# Side Chains at a Mixed Surface: A Nanobody Against an Archangium Cytoplasmic Protein

## The surface and the binder

The surface covered by this binder is mostly apolar, with charge at its edges. It belongs to a protein from the bacterium Archangium, annotated as cytoplasmic, and the sequence used here may be only one domain of it. The site combines exposed strands, a short helical stretch and several loops. Every structure and every outcome described below was computed, not measured in a laboratory.

Target sequence: MFRRVRLNRMLGLGVVALAGLLTACGGELPQGGTAELASSAAALEAETARPKAMIVYSPKGKVSDDGFVNLGAPENLGGEVLEGNPQIFARIDYARGPVAAGLFKATKGKIRIHFPFTEHATILEGEVTLTDEAGNTHKYKAGDSYFIRQGQVILWEVKGKEVIKSFFNTVEAP

The binder is a nanobody, a single antibody domain that reaches its target mainly through three loops, CDR1, CDR2 and CDR3. Its residues are numbered sequentially along the chain.

Starting nanobody sequence: QVQLVESGGGLVQAGGSLRLSCAASGSLFDYFLVGWYRQAPGKQRELVAAILLPRVLNYADSVKGRFTLSRDNAKNTVYLQMNSLKPEDTAVYYCNVFGPEEYWGQGTQVTVSS

Predicted structure:
């Protein structure tokens, strides 16, 4: 505001980005001005703190074992083992509130899963056969993707050594 | 970096109760998994109870119905309420958070006498 600049010219007042926010004259300084400024500052801080490098999930090569954590048997995360002795592993690349992204690995076996989150995933290595509650069965290979809603019951079958997927998931708002 | 400090362990008679606390130096909301593991002498560390993302709870079969996991977001603290304790529950209990980084607490001893 030029009028504010005029008022403070001789005193060397520092320029505040649209500092008209500072007065309470007749509600022209918004009641939510500080909340908007705090929200803008928080958004700016989040942007400046974010990673600058993208993460690549490619089905065209071997996925590194780096960063995988062994989560053990599927029962440890609420899965039901129907066949074999499958083991599960995850590498979490991003987590914020209800949202996560990263890699998941499962070894040979058959698991019944009540999906606890809504998930988009792409197979990076190996194959997995999924059967939904409607009886549809699909085999997913490297490069194939699926979308599963929270609450869906899926039969997850790995007949080879293992499958690796990239995923993005969220827990839906109640 | 998040620091995790467990407390609430100790000696208790079989059938008794304990409440473990895990105080974090930062937010627990931004982890894929927040929970408790235990390790008995000569055994592998095993998952006891976990929160997956903000509100999906999972318990080991051996503790279902006896242990209750809860979280106080205002205090950045996770609790494990352990009821109907058995000698088999004797172990060091560790708080864990798992996301892009993984952190462990120092552990707290729980001893259940017969």
């Amino acid at each position: 505001m030029f009028r504010r600049v005029r008022l403070n010219r001789m005193l060397g007042l520092g320029v505040v980005a649209l500092a008209g926010l500072l007065t309470a004259c007749g509600g022209e300084l918004p009641q939510g001005g500080t909340a908007e400024l705090a929200s803008s500052a928080a958004a700016l801080e989040a942007e400046t703190a974010r990673p600058k490098a993208m993460i690549v999930y490619s089905p065209k090569g071997k996925v590194s074992d780096d960063g995988f954590v062994n989560l053990g048997a599927p029962e440890n995360l609420g899965g039901e083992v129907l066949e074999g002795n499958p083991q599960i592993f995850a590498r979490i690349d991003y987590a914020r509130g209800p949202v996560a992204a990263g890699l998941f690995k499962a070894t040979k076996g058959k698991i019944r899963i009540h999906f606890p989150f809504t998930e988009h995933a792409t197979i990076l290595e190996g194959e997995v056969t999924l059967t939904d509650e409607a009886g549809n069965t699909h085999k997913y290979k490297a490069g194939d993707s699926y979308f599963i809603r929270q609450g869906q019951v899926i039969l997850w079958e790995v007949k080879g050594k293992e499958v690796i997927k990239s995923f993005f998931n969220t827990v839906e708002a109640p | 970096q998040v620091q995790l400090v467990e407390s609430g362990g100790g000696l208790v008679q079989a059938g008794g109760s304990l409440r473990l606390s895990c105080a974090a130096s930062g937010s627990l909301f931004d982890y894929f998994l927040v929970g408790w593991y235990r390790q008995a002498p000569g055994k592998q560390r095993e998952l006891v109870a976990a929160i997956l993302l903000p509100r999906v709870l999972n318990y080991a079969d051996s503790v279902k119905g006896r242990f209750t996991l809860s979280r106080d977001n205002a205090k950045n603290t996770v609790y494990l309420q352990m009821n109907s304790l058995k000698p088999e529950d004797t172990a060091v209990y560790y708080c864990n958070v798992f996301g892009p980084e993984e952190y462990w607490g120092q552990g707290t001893q729980v001893t259940v006498s017969s």

In the starting model, CDR1 lay along the target strand and loop around Arg96 and Gly97, where the backbone of Phe29 hydrogen-bonded with the backbone of Gly97. CDR2 spanned two areas: Leu53, Pro54, Arg55 and Val56 faced the target's Pro98, Pro116, Phe117 and Val171, while Leu52 and Asn58 met the helical stretch near Leu77. CDR3 placed Phe98 among Val69, Leu71, Ala90 and Ile92, with Pro100 beside Asp93 and Tyr94.

## Arg55→Val

Arg55, in CDR2, was replaced by valine, and predicted affinity fell sharply. The parent sequence was kept. Arginine had rested against the target's Val171 and used its side chain to hydrogen-bond to the backbone of Glu172. Valine still met Val171 but had no polar group with which to replace that bond. The loss of the hydrogen bond is the likeliest reason for the drop.

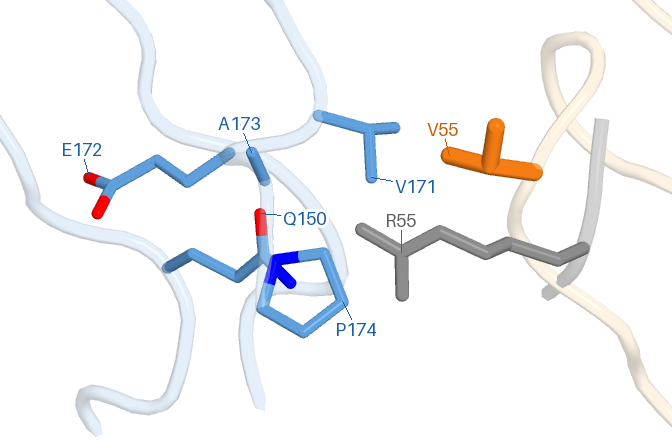
Arg55→Val beside target residues Val171, Glu172 and Pro174, with the old side chain gray, the new one orange and the target blue. Only one of the repeated predictions is pictured each time, with dashes for its possible hydrogen bonds; a bond that most other predictions lack is treated as absent in the text.

## Pro100→Val

This CDR3 mutation left the predicted ranking about where it was, so the parent sequence did not change. Proline had packed against the target's Asp93 and Tyr94, and valine did the same. Elsewhere, the side chain of Asn58 gained a hydrogen bond to the backbone of Glu75. Both residues at position 100 are small and apolar, which probably explains why one could stand in for the other.

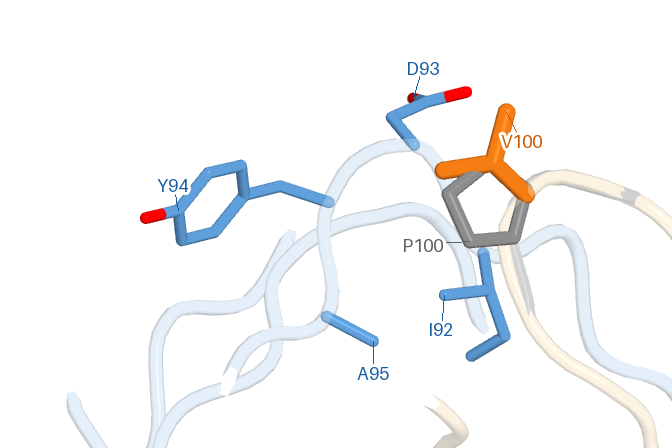
Pro100→Val next to the target's Asp93 and Tyr94.

## Asp30→Thr and Leu33→Thr

Two CDR1 residues became threonine together, and the variant ranked far worse; neither mutation was carried forward. In the parent sequence, Asp30 lay against the target's Arg96, and Leu33 made only slight contact with Leu77. The variant gave no binding arrangement that could be trusted, so its new contacts cannot be read. Placing a more polar residue near Leu77 may have contributed, but the two mutations were not separated.

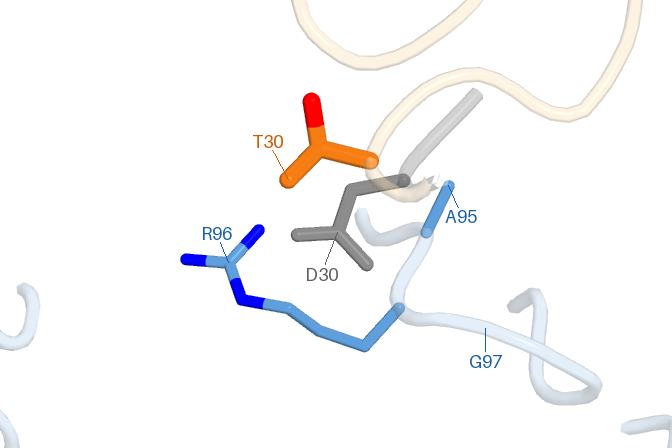
Asp30→Thr near the target's Arg96, with the variant laid onto the earlier design's pose.

## Asp30→Gly, Pro54→Ala and Pro100→Gln

One mutation in each CDR made up this variant, and its predicted affinity was much lower. The parent sequence remained in place. Asp30 had covered Arg96, Pro54 had touched Gly97 and Pro98, and Pro100 had packed on Asp93 and Tyr94. None of these contacts could be confirmed afterwards, because the model did not settle on a reliable pose. Glycine and alanine offer less surface than the residues they replaced, a plausible cost, though the share of each mutation is unknown.

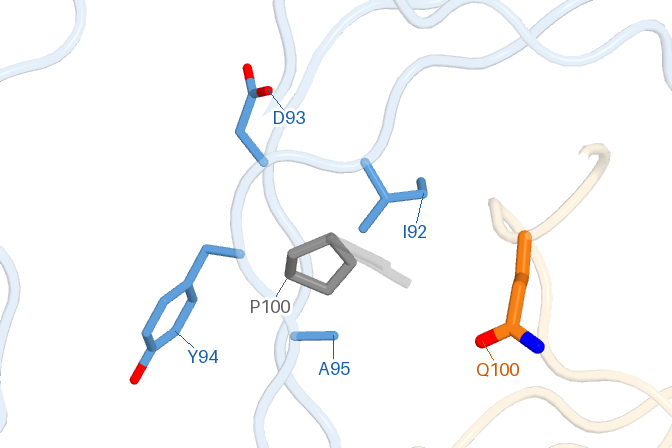
Pro100→Gln near the target's Asp93 and Tyr94, with the variant laid onto the earlier design's pose.

## Val56→Ile

Extending Val56, in CDR2, to isoleucine made the design rank worse, and valine stayed. Both side chains packed on the target's Pro116, but the binder's modelled position shifted. The contacts alone do not account for the decline. Perhaps the slightly larger side chain fitted poorly while the rest of the interface was unchanged.

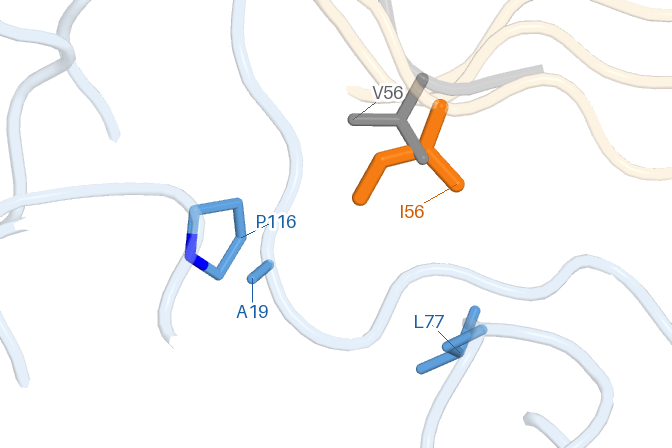
Val56→Ile facing the target's Pro116, with the old binder laid onto the new pose.

## Val56→Ile, Phe98→Leu and Pro100→Val

This variant joined one CDR2 mutation to two in CDR3. It ranked better, and all three mutations entered the parent sequence. Ile56 now reached Val171 as well as Pro116. Leu98 kept Val69 and Ile92 but gave up the contacts Phe98 had made with Leu71 and Ala90, while Val100 kept Asp93 and lost Tyr94. The side chain of Asn58 again gained a bond to the backbone of Glu75.

Isoleucine alone had ranked worse and valine at 100 had changed little, so the gain depended on Leu98 or on the combination. Phe98→Leu was never tested alone. One possible reading is that the smaller leucine let the neighbouring parts settle together.

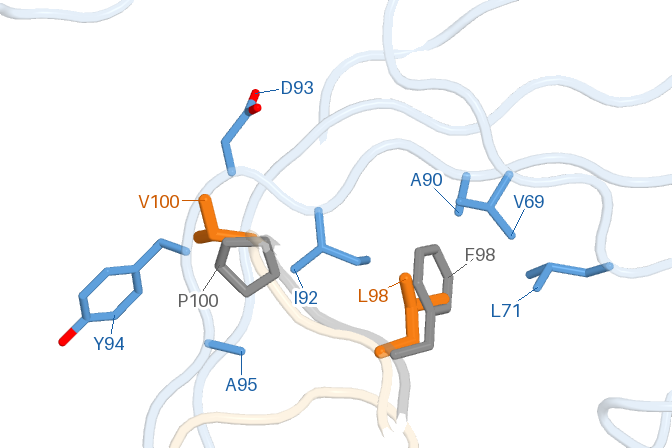
Phe98→Leu and Pro100→Val in CDR3, near the target's Val69, Ile92, Asp93 and Tyr94.

## Phe29→Leu, Leu52→Pro and Arg55→Tyr

With these three mutations, predicted affinity dropped by a large margin, and the parent sequence was retained. Leu29 preserved the backbone hydrogen bond with Gly97, and Pro52 still packed on Leu77. The clearest change was at position 55. Arginine had touched Val171 and Pro174 and bonded to the backbone of Glu172; tyrosine kept only Val171. Leu53 gained contact with Phe117 as the pose moved. Losing arginine's hydrogen bond probably hurt, as it seemed to with valine, although the other two mutations may also have contributed.

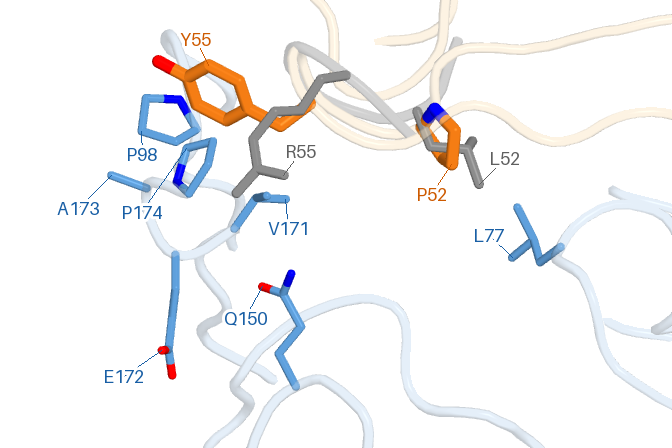
Arg55→Tyr and Leu52→Pro near the target's Leu77, Val171, Glu172 and Pro174.

## Phe29→Asp

A single mutation in CDR1 exchanged a large aromatic residue for a small charged one. The variant ranked better, and Asp29 joined the parent sequence. The hydrogen bond between the backbone of residue 29 and that of Gly97 was present before and after, since it does not depend on the side chain. The pose shifted, but no new contact explains the improvement. Phenylalanine's side chain had no recorded contact just before the change, so a polar residue may simply have been less costly there.

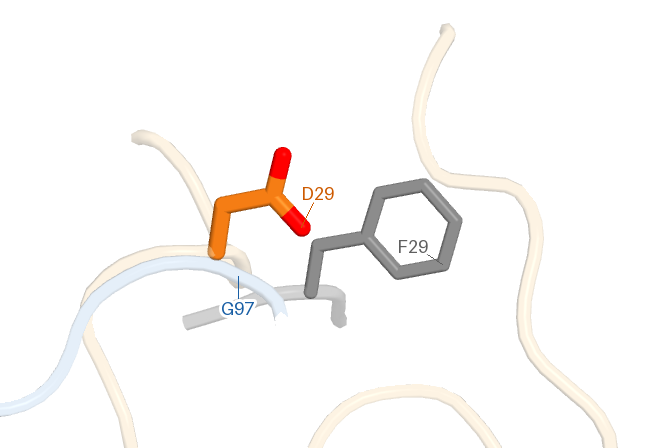
Phe29→Asp beside the target's Gly97.

## Arg55→Lys, Asn58→Tyr and Tyr103→Ile

This trio lowered the predicted ranking, and the parent sequence was left as it was. Lysine retained the positive charge at position 55 but lost the hydrogen bond to the backbone of Glu172 and only grazed Val171 and Pro174. Tyr58 traded asparagine's side-chain bonds to the backbones of Glu75 and Asn76 for one to Leu77, while packing on Asn76, Leu77 and Gly78. Position 103 had no steady contact with either residue. Charge alone apparently did not replace what arginine offered, though the mutations cannot be judged separately.

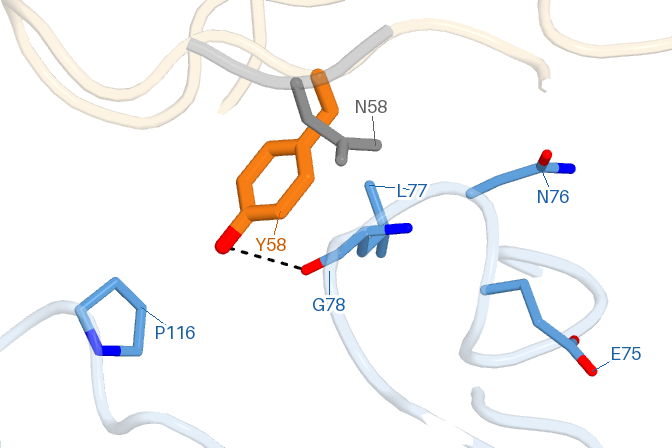
Asn58→Tyr against the target's Glu75, Asn76, Leu77 and Gly78.

## Asp30→Leu

Replacing the CDR1 aspartate with leucine produced almost no change in predicted affinity, and aspartate was kept. In this parent sequence, Asp30 made only light contact with Ala95 and Arg96. Leucine packed more firmly on Arg96 while the pose moved slightly. Its added apolar contact may have offset the loss of a negative charge near the arginine.

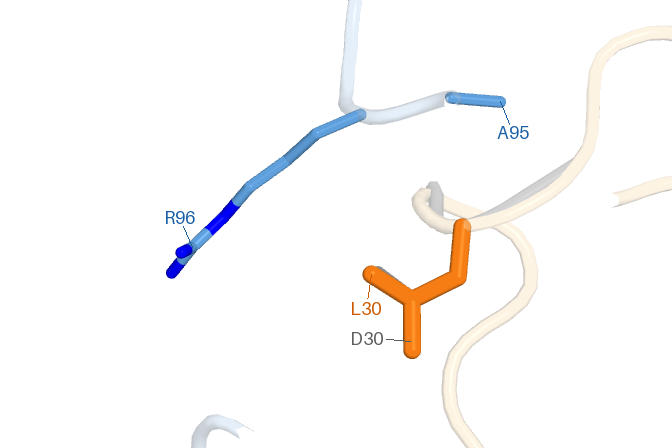
Asp30→Leu near the target's Ala95 and Arg96.

## Asp30→Glu and Leu53→Trp

The pair ranked far worse, so both original residues stayed. Glu30 touched Ala95 and Arg96 as lightly as aspartate had. Trp53, by contrast, spread widely: besides Pro98 and Val171 it met Val99, Ala100, Phe117, Asn169 and Thr170, and its side chain bonded to the backbone of Gly97. Meanwhile Leu47 lost Asn76, and Pro54 left Gly97 and Pro98 for Phe117. The bulky tryptophan may have gained contact at the expense of its neighbours, so a larger contact area did not mean a better prediction.

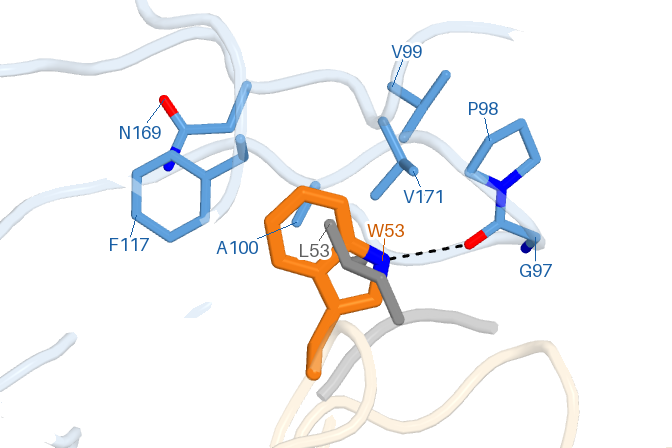
Leu53→Trp across the target's Gly97, Pro98, Ala100, Phe117 and Val171.

## Ile56→Leu

Leucine at position 56 ranked worse than isoleucine, which was therefore retained. Both packed on Pro116 and Val171. The pose shifted and Arg55 lost contact with Pro174, but these differences do not clearly explain the result. The two side chains are equal in size and differ in branching, so shape may matter here.

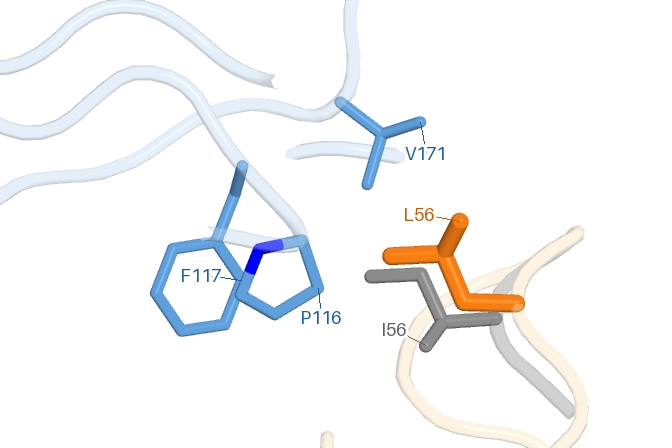
Ile56→Leu between the target's Pro116 and Val171.

## Leu53→Met and Glu102→Ala

This variant, with one mutation in CDR2 and one in CDR3, performed about as well as the parent sequence, which was kept. Methionine extended leucine's contacts with Pro98 and Val171 to Val99, Ala100, Phe117, Asn169 and Thr170. Alanine at 102 lost the packing that glutamate had made on Val69. The gain at one site may have balanced the loss at the other, but the pair cannot settle that.

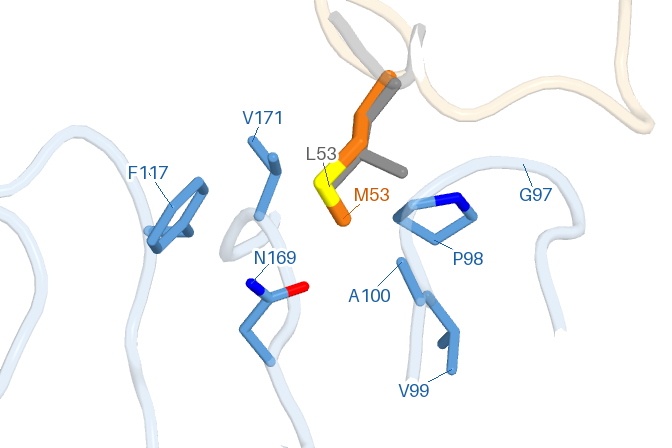
Leu53→Met near the target's Pro98, Ala100, Phe117 and Val171.

## Ile56→Thr

Threonine in place of Ile56 brought a drop in predicted affinity, and isoleucine stayed. Threonine still touched Pro116 but no longer reached Val171. Nearby, Leu53 lost Pro98 and Val171, and Pro54 lost Gly97. A smaller, more polar side chain is probably a weaker partner for this apolar patch.

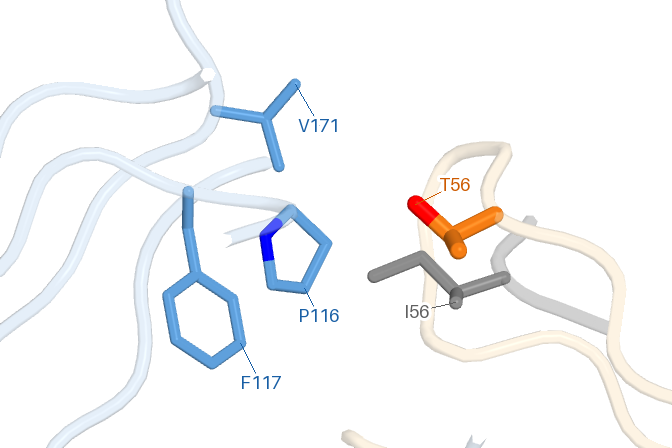
Ile56→Thr beside the target's Pro116 and Val171.

## Leu53→Glu and Pro54→Gly

Two neighbouring CDR2 residues changed together. The variant ranked better, and both mutations were taken into the parent sequence. Glu53 kept Pro98 and Val171 and added Ala100 and Phe117. Gly54 retained only a slight touch on Gly97, having lost proline's contact with Pro98. Arg55 exchanged Pro174 for Val171. The contacts do not show why a charged residue did well in apolar surroundings; glycine's flexibility may have helped the loop adapt. Neither mutation was tested alone.

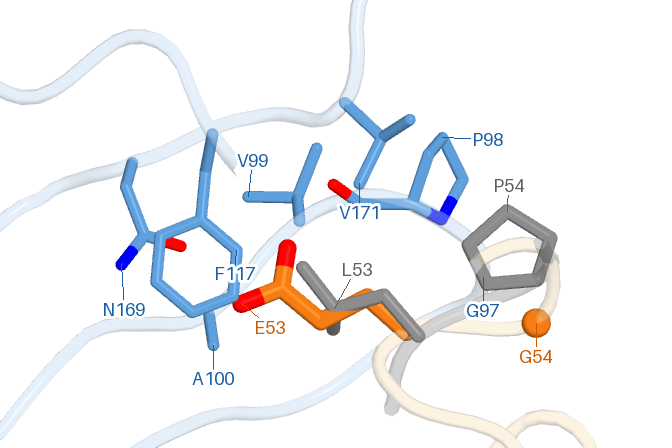
Leu53→Glu and Pro54→Gly near the target's Gly97, Pro98, Ala100, Phe117 and Val171.

## Asp30→Arg and Gly99→Asp

With a reversed charge in CDR1 and a new one in CDR3, the variant ranked far worse, and the parent sequence was unchanged. Asp30 had by now formed a salt bridge with the target's Arg96. Arg30 only brushed Thr48, Ala95 and Arg96. At position 99, both residues lightly touched Ile92. Two positive charges facing each other at Arg96 probably weakened the fit, although Asp99 may have added to the loss.

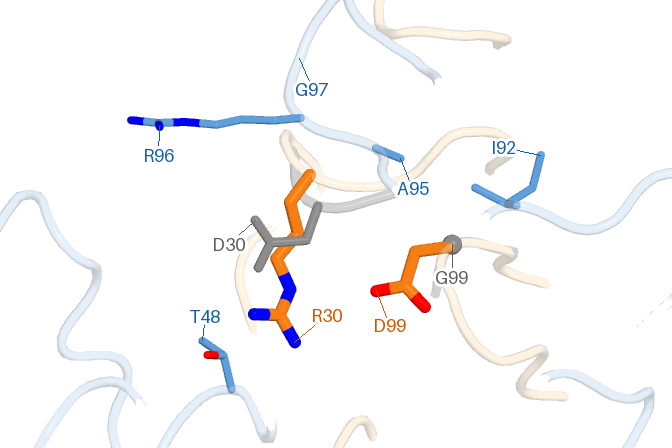
Asp30→Arg and Gly99→Asp near the target's Arg96 and Ile92, with the old binder laid onto the new pose.

## Ile56→Val and Gly99→Phe

This pairing of a small trim in CDR2 with a large addition in CDR3 greatly reduced predicted affinity, and neither mutation was adopted. Ile56 had packed on Pro116 and Val171, and Gly99 had lightly touched Ile92. No dependable pose emerged for the variant. Valine had occupied position 56 in the starting design, so the bulk of Phe99 is the likelier problem, but that was not isolated.

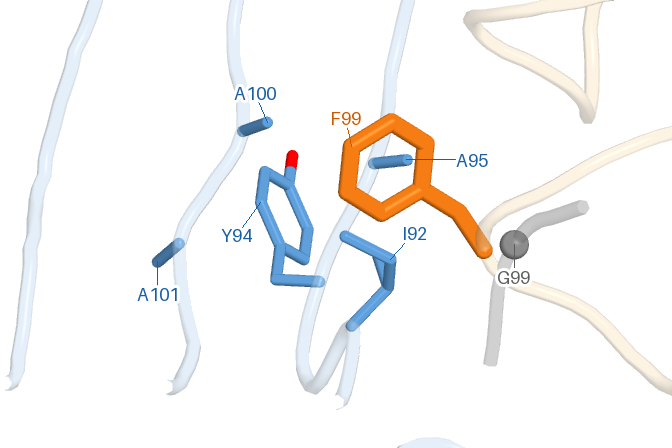
Gly99→Phe near the target's Ile92, with the variant laid onto the earlier design's pose.

## The final design

The best design was the parent sequence that emerged from Leu53→Glu and Pro54→Gly. It differed from the start by Phe29→Asp, Leu53→Glu, Pro54→Gly, Val56→Ile, Phe98→Leu and Pro100→Val, and it ranked far better than the starting nanobody, with a confidently modelled interface.

Final nanobody sequence: QVQLVESGGGLVQAGGSLRLSCAASGSLDDYFLVGWYRQAPGKQRELVAAILEGRILNYADSVKGRFTLSRDNAKNTVYLQMNSLKPEDTAVYYCNVLGVEEYWGQGTQVTVSS

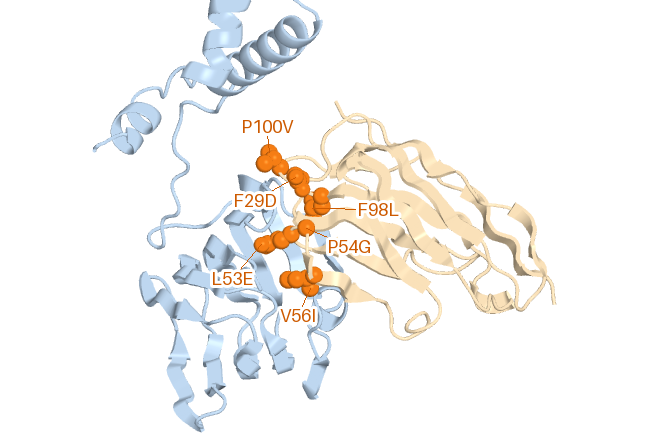
The whole final complex, with the target pale blue, the binder pale orange and the side chains that differ from the start shown as orange spheres.

## What this target wants from a binder

The predictions favor arginine at position 55 most consistently. It packs on the target's Val171 while its side chain bonds to the backbone of Glu172; valine, tyrosine and lysine all lost that bond and ranked lower, the last two alongside other mutations. Next to it, position 56 suits a branched apolar residue facing Pro116 and Val171. Isoleucine served best in the later designs, where leucine and threonine ranked worse, yet it ranked worse than valine in the original setting, so its value depends on its surroundings.

Near Arg96, aspartate at position 30 is a sound choice, and leucine was tolerated in one background. Arginine there is best avoided, though it was tested only with a second mutation. At position 29, aspartate is favored over phenylalanine, while the bond to Gly97 comes from the backbone. At position 53, glutamate did well beside Gly54, methionine was neutral beside Ala102, and tryptophan did badly beside Glu30, so broad contact is not a goal in itself.

In CDR3, leucine at 98 and valine at 100 suit the strand around Val69, Ile92 and Asp93, although the benefit of Leu98 was seen only in combination. Asn58 is worth keeping for its side-chain bonds to the backbones of Glu75 and Asn76. Glycine at 99 also seems best left alone: aspartate and phenylalanine both accompanied large losses, but neither was tested by itself.